# Designing a minibinder for an AsnC/Lrp ligand-binding domain

The target, from a TACK group transcription regulator with an AsnC/Lrp ligand-binding domain: MVKACLLIKAVPPKCDNLLSEISQVRGVKKTFLVYGRADLVVFMEAIDFDGILDIIARIHLMDGVRSTETLIEAW

The starting minibinder, 80 residues long: MSKEEKREMRKRAVLKALKPLGAEVSVEFEVDSDGDPYFAIDILSPEGKAVEIDMYPIEDENGNVIAYRLKGRVVPPVNQ

Predicted starting complex, target first:
């Protein structure tokens, strides 16, 4: 299992819908609205690095995502 | 294996991992303005949304890749 934490900057009125959509993605374990440099924090896991990359890419395609940052352990 | 061969293997792995998106995906090896190497991932959805993900390898003291830092952004439309 590979674990990752994704920090998301989003369009403010889209954040509640993003929270709901992201929480439904396979591999996403927890999603939080936050204050500060990011708008959402997403904890995810997958069988390997490629699975994490797929989740991150799918999140970018959702309406309201502006930018993200994460660190993924390599295997 | 040479560094160039390892880069090509990683490019292929990224393309394979992202194939199920149903989007156009390209991956290029780049060097940023600070001289740091990364993989530039460009995604264009069928709806026309453009996403850029920069994937930076993180190495230990021995040169082994132990992690990747990813910075992603949705590219805004021209003239908006």

The site combines a helical face, spanning target F49 to L61, with a strand edge running from target R66 toward A74. The binder's first helix and third strand cover the face, while its fourth strand pairs with the edge through backbone hydrogen bonds. All structures here are computer models, and all binding outcomes are calculated from them, not measured.

## A17->H

Binder A17, in the first helix, rests against target D50. What does histidine do here? Predicted binding is reduced. Histidine still touches D50, so the contacts leave the decline unexplained.

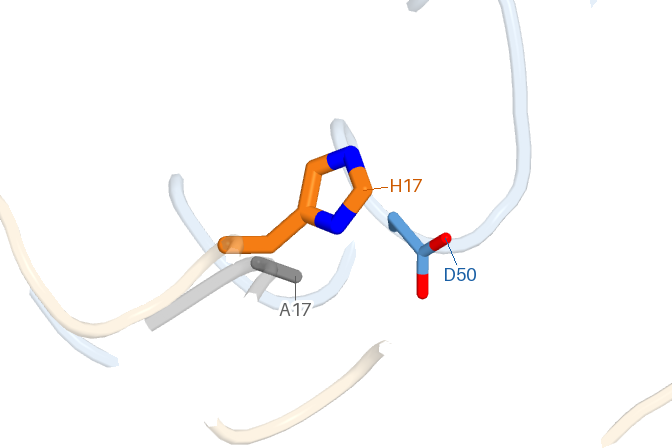
A17->H beside target D50, with the old side chain gray, the new one orange and the target blue. Throughout, dashed lines are the polar contacts of just the one model drawn; the text counts only contacts that most of the models share.

## V51->I and A67->N

Binder V51 lies against target H60, while A67 grazes target L71 through A74. What if both grow? The modelled interface deteriorates sharply, and no reliable binding arrangement emerges. This mutant alone cannot show which change is responsible.

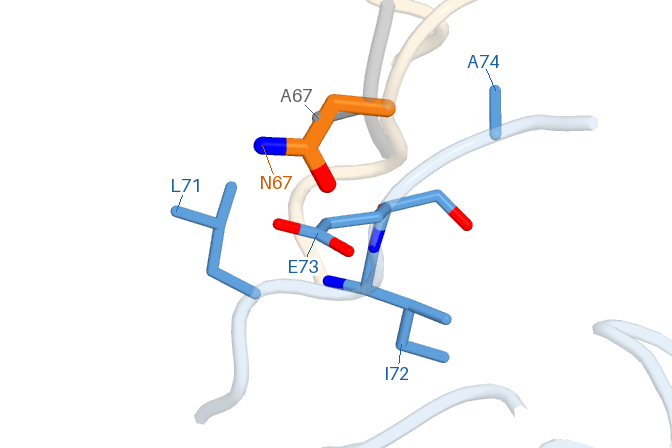
A67->N laid onto the earlier pose, near target L71, I72, E73 and A74.

## A17->M and Y68->L

Binder A17 touches target D50; Y68 touches target F49 and A74 and pairs with the I72 backbone. How do methionine and leucine fare? They score far below the incumbent, with no dependable placement. Losing the aromatic ring may matter, but so may the added bulk at position 17.

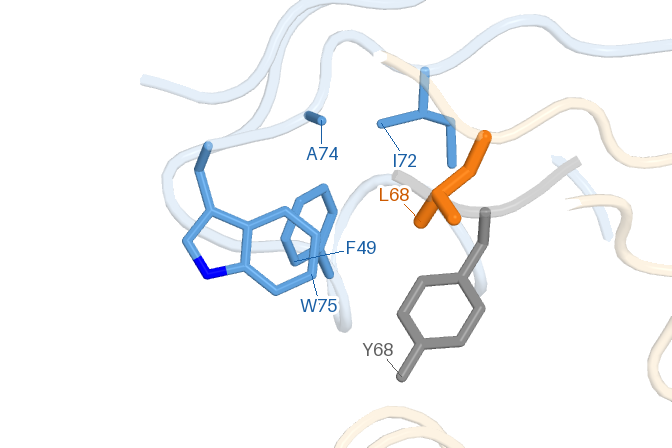
Y68->L with target F49, I72, A74 and W75.

## I43->F, V51->R and I66->V

Binder I43 skims target A57 and L61, V51 meets target H60, and I66 pairs with the target A74 backbone. What follows from replacing all three? Predicted binding is greatly reduced.

F43 presses on target A57 and L61, R51 hydrogen-bonds to the target H60 backbone, and V66 keeps the pairing. Binder K49 loses its bond to target M62 and V74 leaves target H60, suggesting that the larger side chains displace their neighbours.

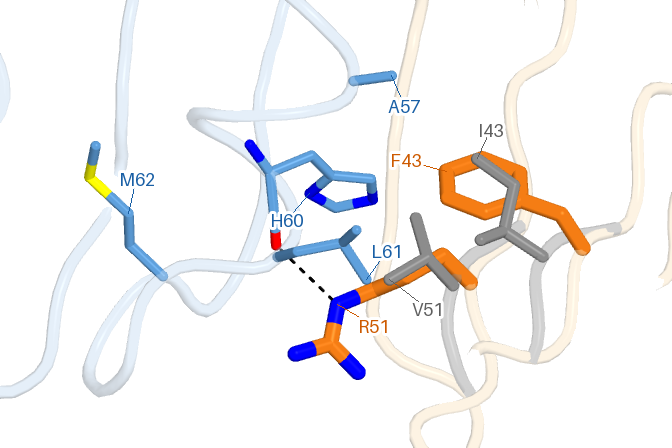
V51->R and I43->F among target A57, H60, L61 and M62.

## E52->R, Y68->R and V74->A

Binder E52 has no stable target partner, Y68 leans on target F49 and A74, and V74 on target H60 and V65. What do two arginines and an alanine bring? The modelled interface improves, and this mutant becomes the incumbent.

R68 still lies against target F49, and positions 68 and 74 keep their backbone pairing, while R52 finds no steady partner. Binder I43 and V51 now reach target L61, and L70 reaches target F49. The binder may settle more snugly, though no single change can take the credit.

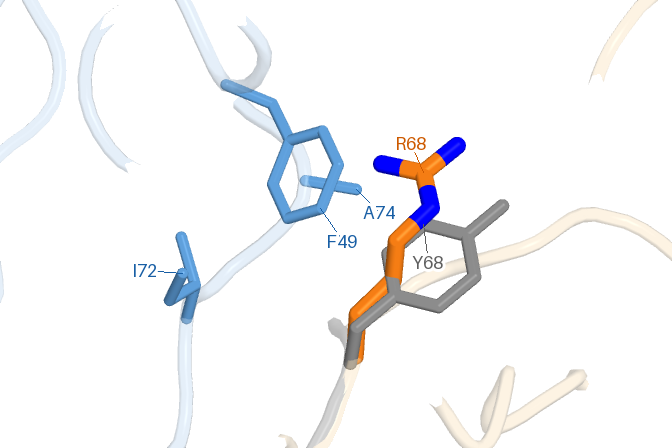
Y68->R with target F49, I72 and A74.

## L70->N

Binder L70 touches target F49 and I72 and pairs with target T70. How does a polar side chain compare? Predicted binding is essentially unchanged, so leucine stays. Asparagine retains the backbone pairing and meets target I56, which may offset the lost leucine contacts.

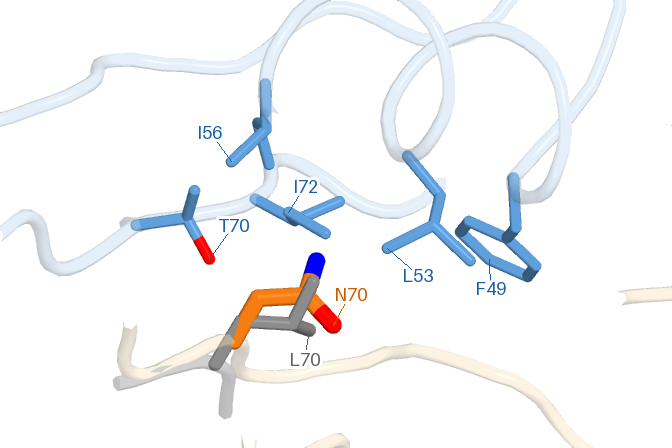
L70->N among target F49, L53, I56, T70 and I72.

## S33->E and D54->N

Neither binder S33, in a loop, nor D54, in the third strand, touches the target consistently. What comes of changing them? The mutant scores above the incumbent, and both changes are carried forward. Neither new residue makes a steady contact, so the interface offers no direct explanation.

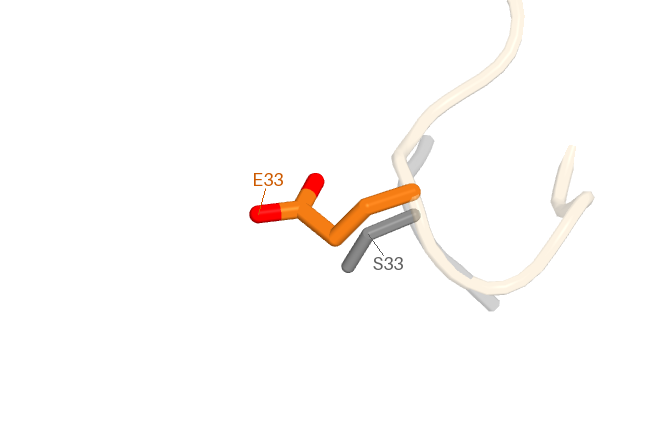
S33->E, with no target residue near enough to draw.

## I66->T and L70->E

Binder I66 and L70 pair with target A74 and T70, and L70 also touches target F49 and I72. What happens with threonine and glutamate? The mutant is expected to be a much weaker binder. It shifts on the target, and both positions lose steady contact. A charge beside hydrophobic residues may be costly, although I66->T could contribute.

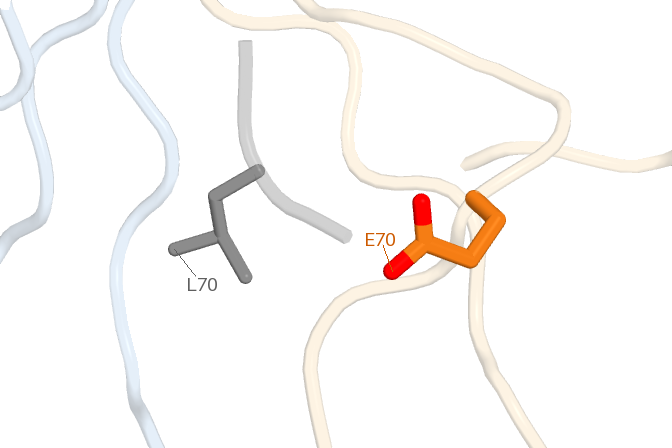
L70->E with the old binder laid onto the new pose and no target residue near enough to draw.

## V14->T

Binder V14 sits against target L53. What is the effect of trading a methyl group for a hydroxyl? Predicted binding is improved, and T14 joins the incumbent. Threonine has valine's branched shape and keeps the L53 contact; why it does better is not evident from the contacts.

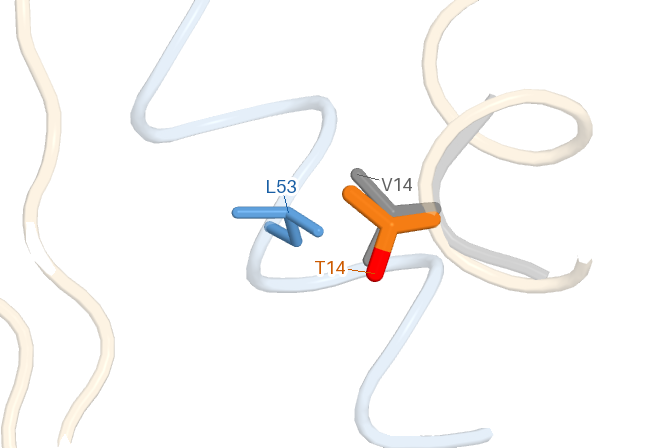
V14->T beside target L53.

## A67->V and G72->H

Binder A67 brushes target L71 through A74, and the G72 backbone hydrogen-bonds to target H60 and T68. How does the fourth strand respond to added bulk? The mutant scores far below the incumbent and cannot be placed reliably. Histidine may crowd a spot where glycine allows close approach, but its effect is not isolated.

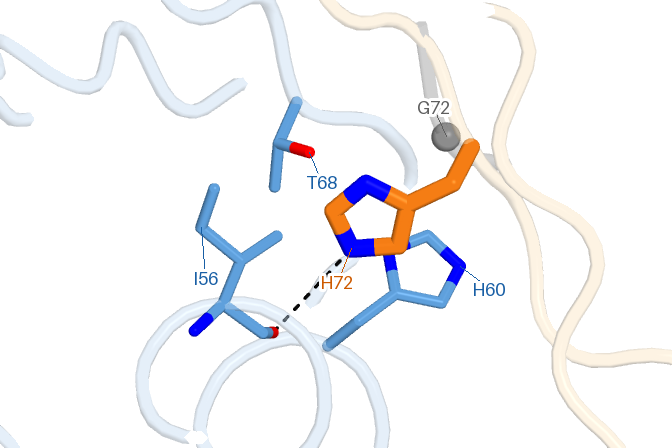
G72->H near target I56, H60 and T68.

## L18->I and I41->L

Binder L18 rests on target L53, which I41 only just reaches. Does swapping these isomers matter? Predicted binding falls steeply, leaving no trustworthy model of the complex. Side-chain branching may govern the fit around target L53 or within the binder itself.

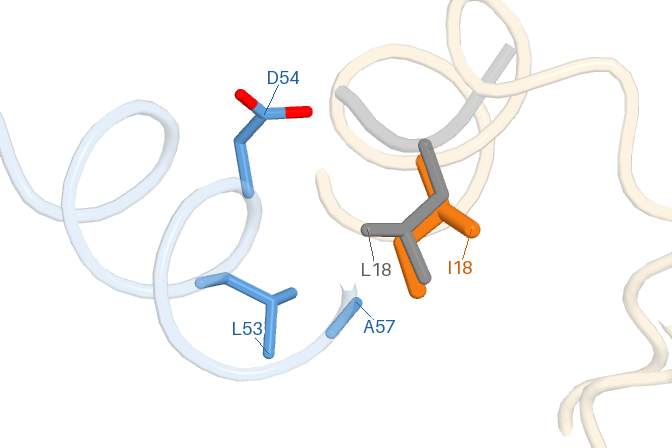
L18->I with target L53, D54 and A57.

## R10->K

Binder R10 lies against target F49 and forms a salt bridge with target D50. How does lysine compare? The modelled interface deteriorates markedly. The salt bridge survives, but the F49 contact disappears, along with backbone bonds to target I72 and A74. Arginine's broad, flat tip probably supplies packing that charge alone cannot.

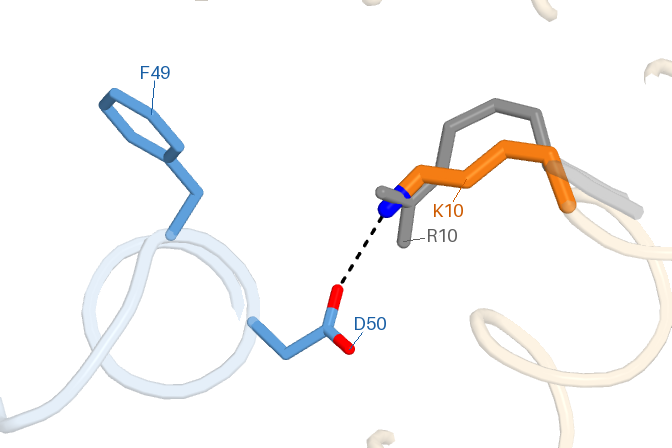
R10->K beside target F49 and D50.

## K49->L

Binder K49 touches target L61. What if leucine faces leucine? Predicted binding is greatly reduced, and the binder's position becomes uncertain. Lysine's reach and charged tip may suit this edge of the site, near target D63.

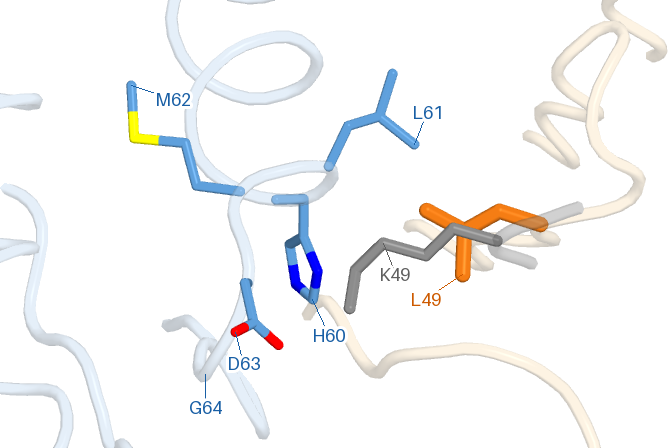
K49->L near target H60, L61, M62, D63 and G64.

## K49->V, M55->V and L70->K

Binder K49 meets target L61, while M55 and L70 both touch target F49. Where do two valines and a lysine leave the design? It scores far below the incumbent, without a credible bound arrangement. Disturbed packing around F49 is one possible cause, and losing K49 is another.

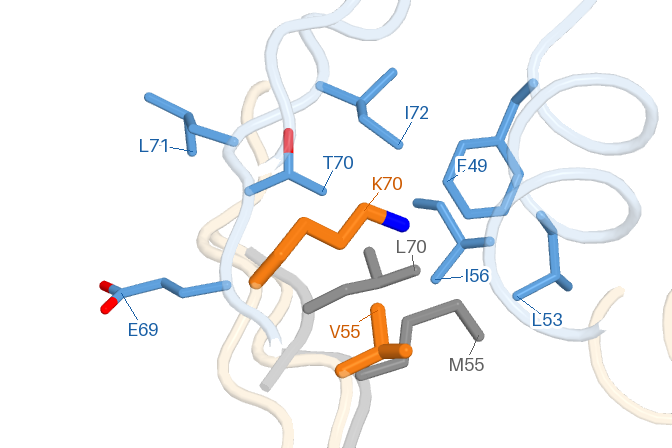
L70->K and M55->V laid onto the earlier pose, near target F49, L53, I56 and E69 through I72.

## R10->H, I43->W and V51->T

Binder R10 engages target F49 and D50, I43 meets target L61, and V51 meets target H60. What does this combination yield? A far weaker binder is expected, and its placement is unresolved. Losing arginine is a plausible cause, given R10->K, though the other changes may add to it.

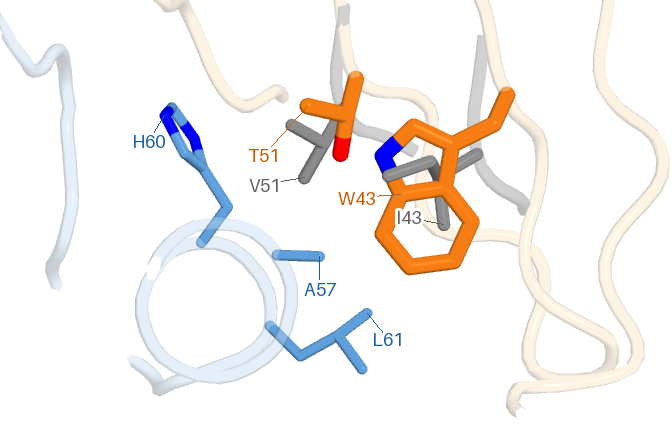
I43->W and V51->T with target A57, H60 and L61.

## A67->N

Binder A67 makes only glancing contact with target L71 through A74. What does asparagine do alone? Predicted binding is about the same, and alanine stays.

N67 hydrogen-bonds to the target I72 backbone, but binder I66 and R68 lose their backbone pairing, perhaps an even trade. This casts suspicion on V51->I in the earlier double mutant, although the incumbent has since changed.

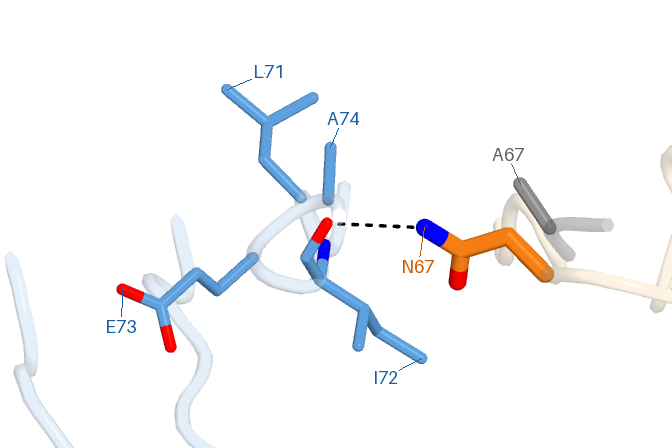
A67->N beside target L71, I72, E73 and A74.

## V51->Y

Binder V51 sits against target H60. How does an aromatic ring fare there? The mutant scores below the incumbent. Tyrosine touches H60 and bonds to its backbone, but binder G72 and R73 lose their bonds to H60, and K49 leaves target L61. The ring seems to cost more than it adds.

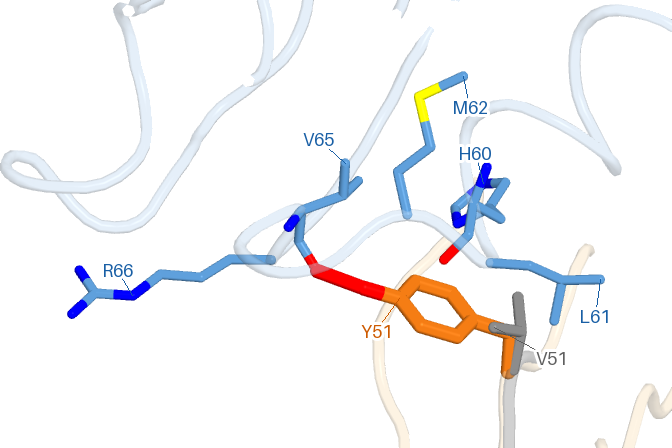
V51->Y among target H60, L61, M62, V65 and R66.

## V65->L, L70->I and A74->E

Binder V65 grazes target A74, L70 touches target F49 and I72, and binder A74 pairs with target R66. What is the net effect of these changes? Predicted binding is roughly unchanged, so the incumbent stands. L65 rests on target A74, I70 on target F49, I56 and T70, and E74 on target R66, yet the new contacts bring no clear gain.

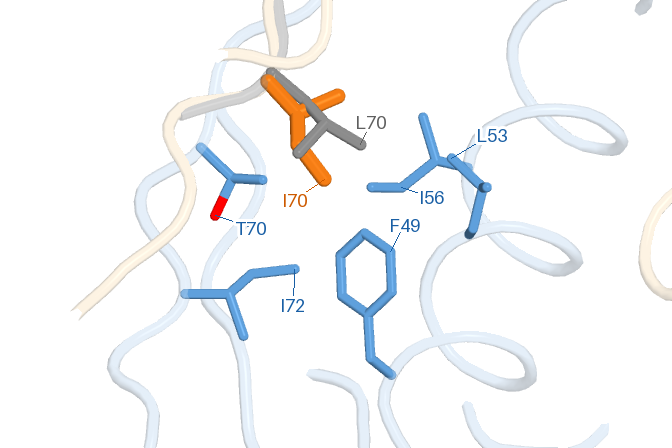
L70->I among target F49, L53, I56, T70 and I72.

## The final design

The best design carries V14->T, S33->E, E52->R, D54->N, Y68->R and V74->A. Its interface is confidently modelled, and its predicted binding is far above that of the start.

Its sequence: MSKEEKREMRKRATLKALKPLGAEVSVEFEVDEDGDPYFAIDILSPEGKAVRINMYPIEDENGNVIARRLKGRAVPPVNQ

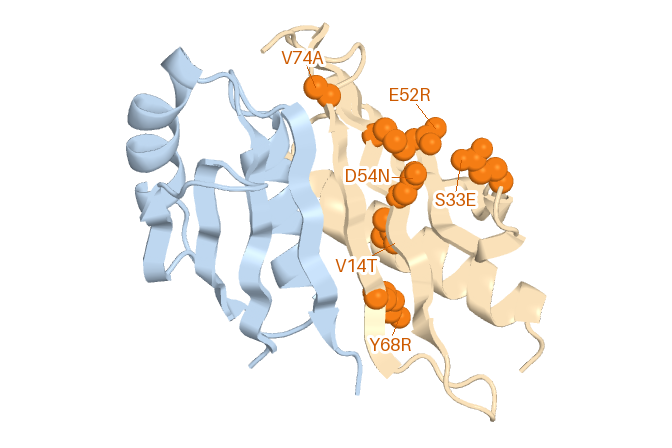
The final complex, with the target pale blue, the binder pale orange and the changed side chains as orange spheres.

## What this target wants

The predictions favor a binder strand whose positions 66, 68, 70, 72 and 74 pair with the target backbone from A74 back to R66. Glycine appears the safest choice at binder position 72, while 68 accepts arginine and 74 can be as small as alanine. Position 70 tolerates leucine, isoleucine or asparagine; both mutants with a charge there score poorly, though each carries other changes.

On the helical face, the models favor binder R10 against target F49 and D50, with M55 and R68 also covering F49. Binder T14 and L18 meet target L53, and alanine is preferred to histidine at position 17. Around target H60 and L61, the favored binder residues are a compact V51, a long, charged K49 and a moderately sized I43.

The predictions argue against adding bulk at binder position 51, accepting a new hydrogen bond at the expense of existing ones, or assuming that a similar residue, such as lysine for R10, will do the same job.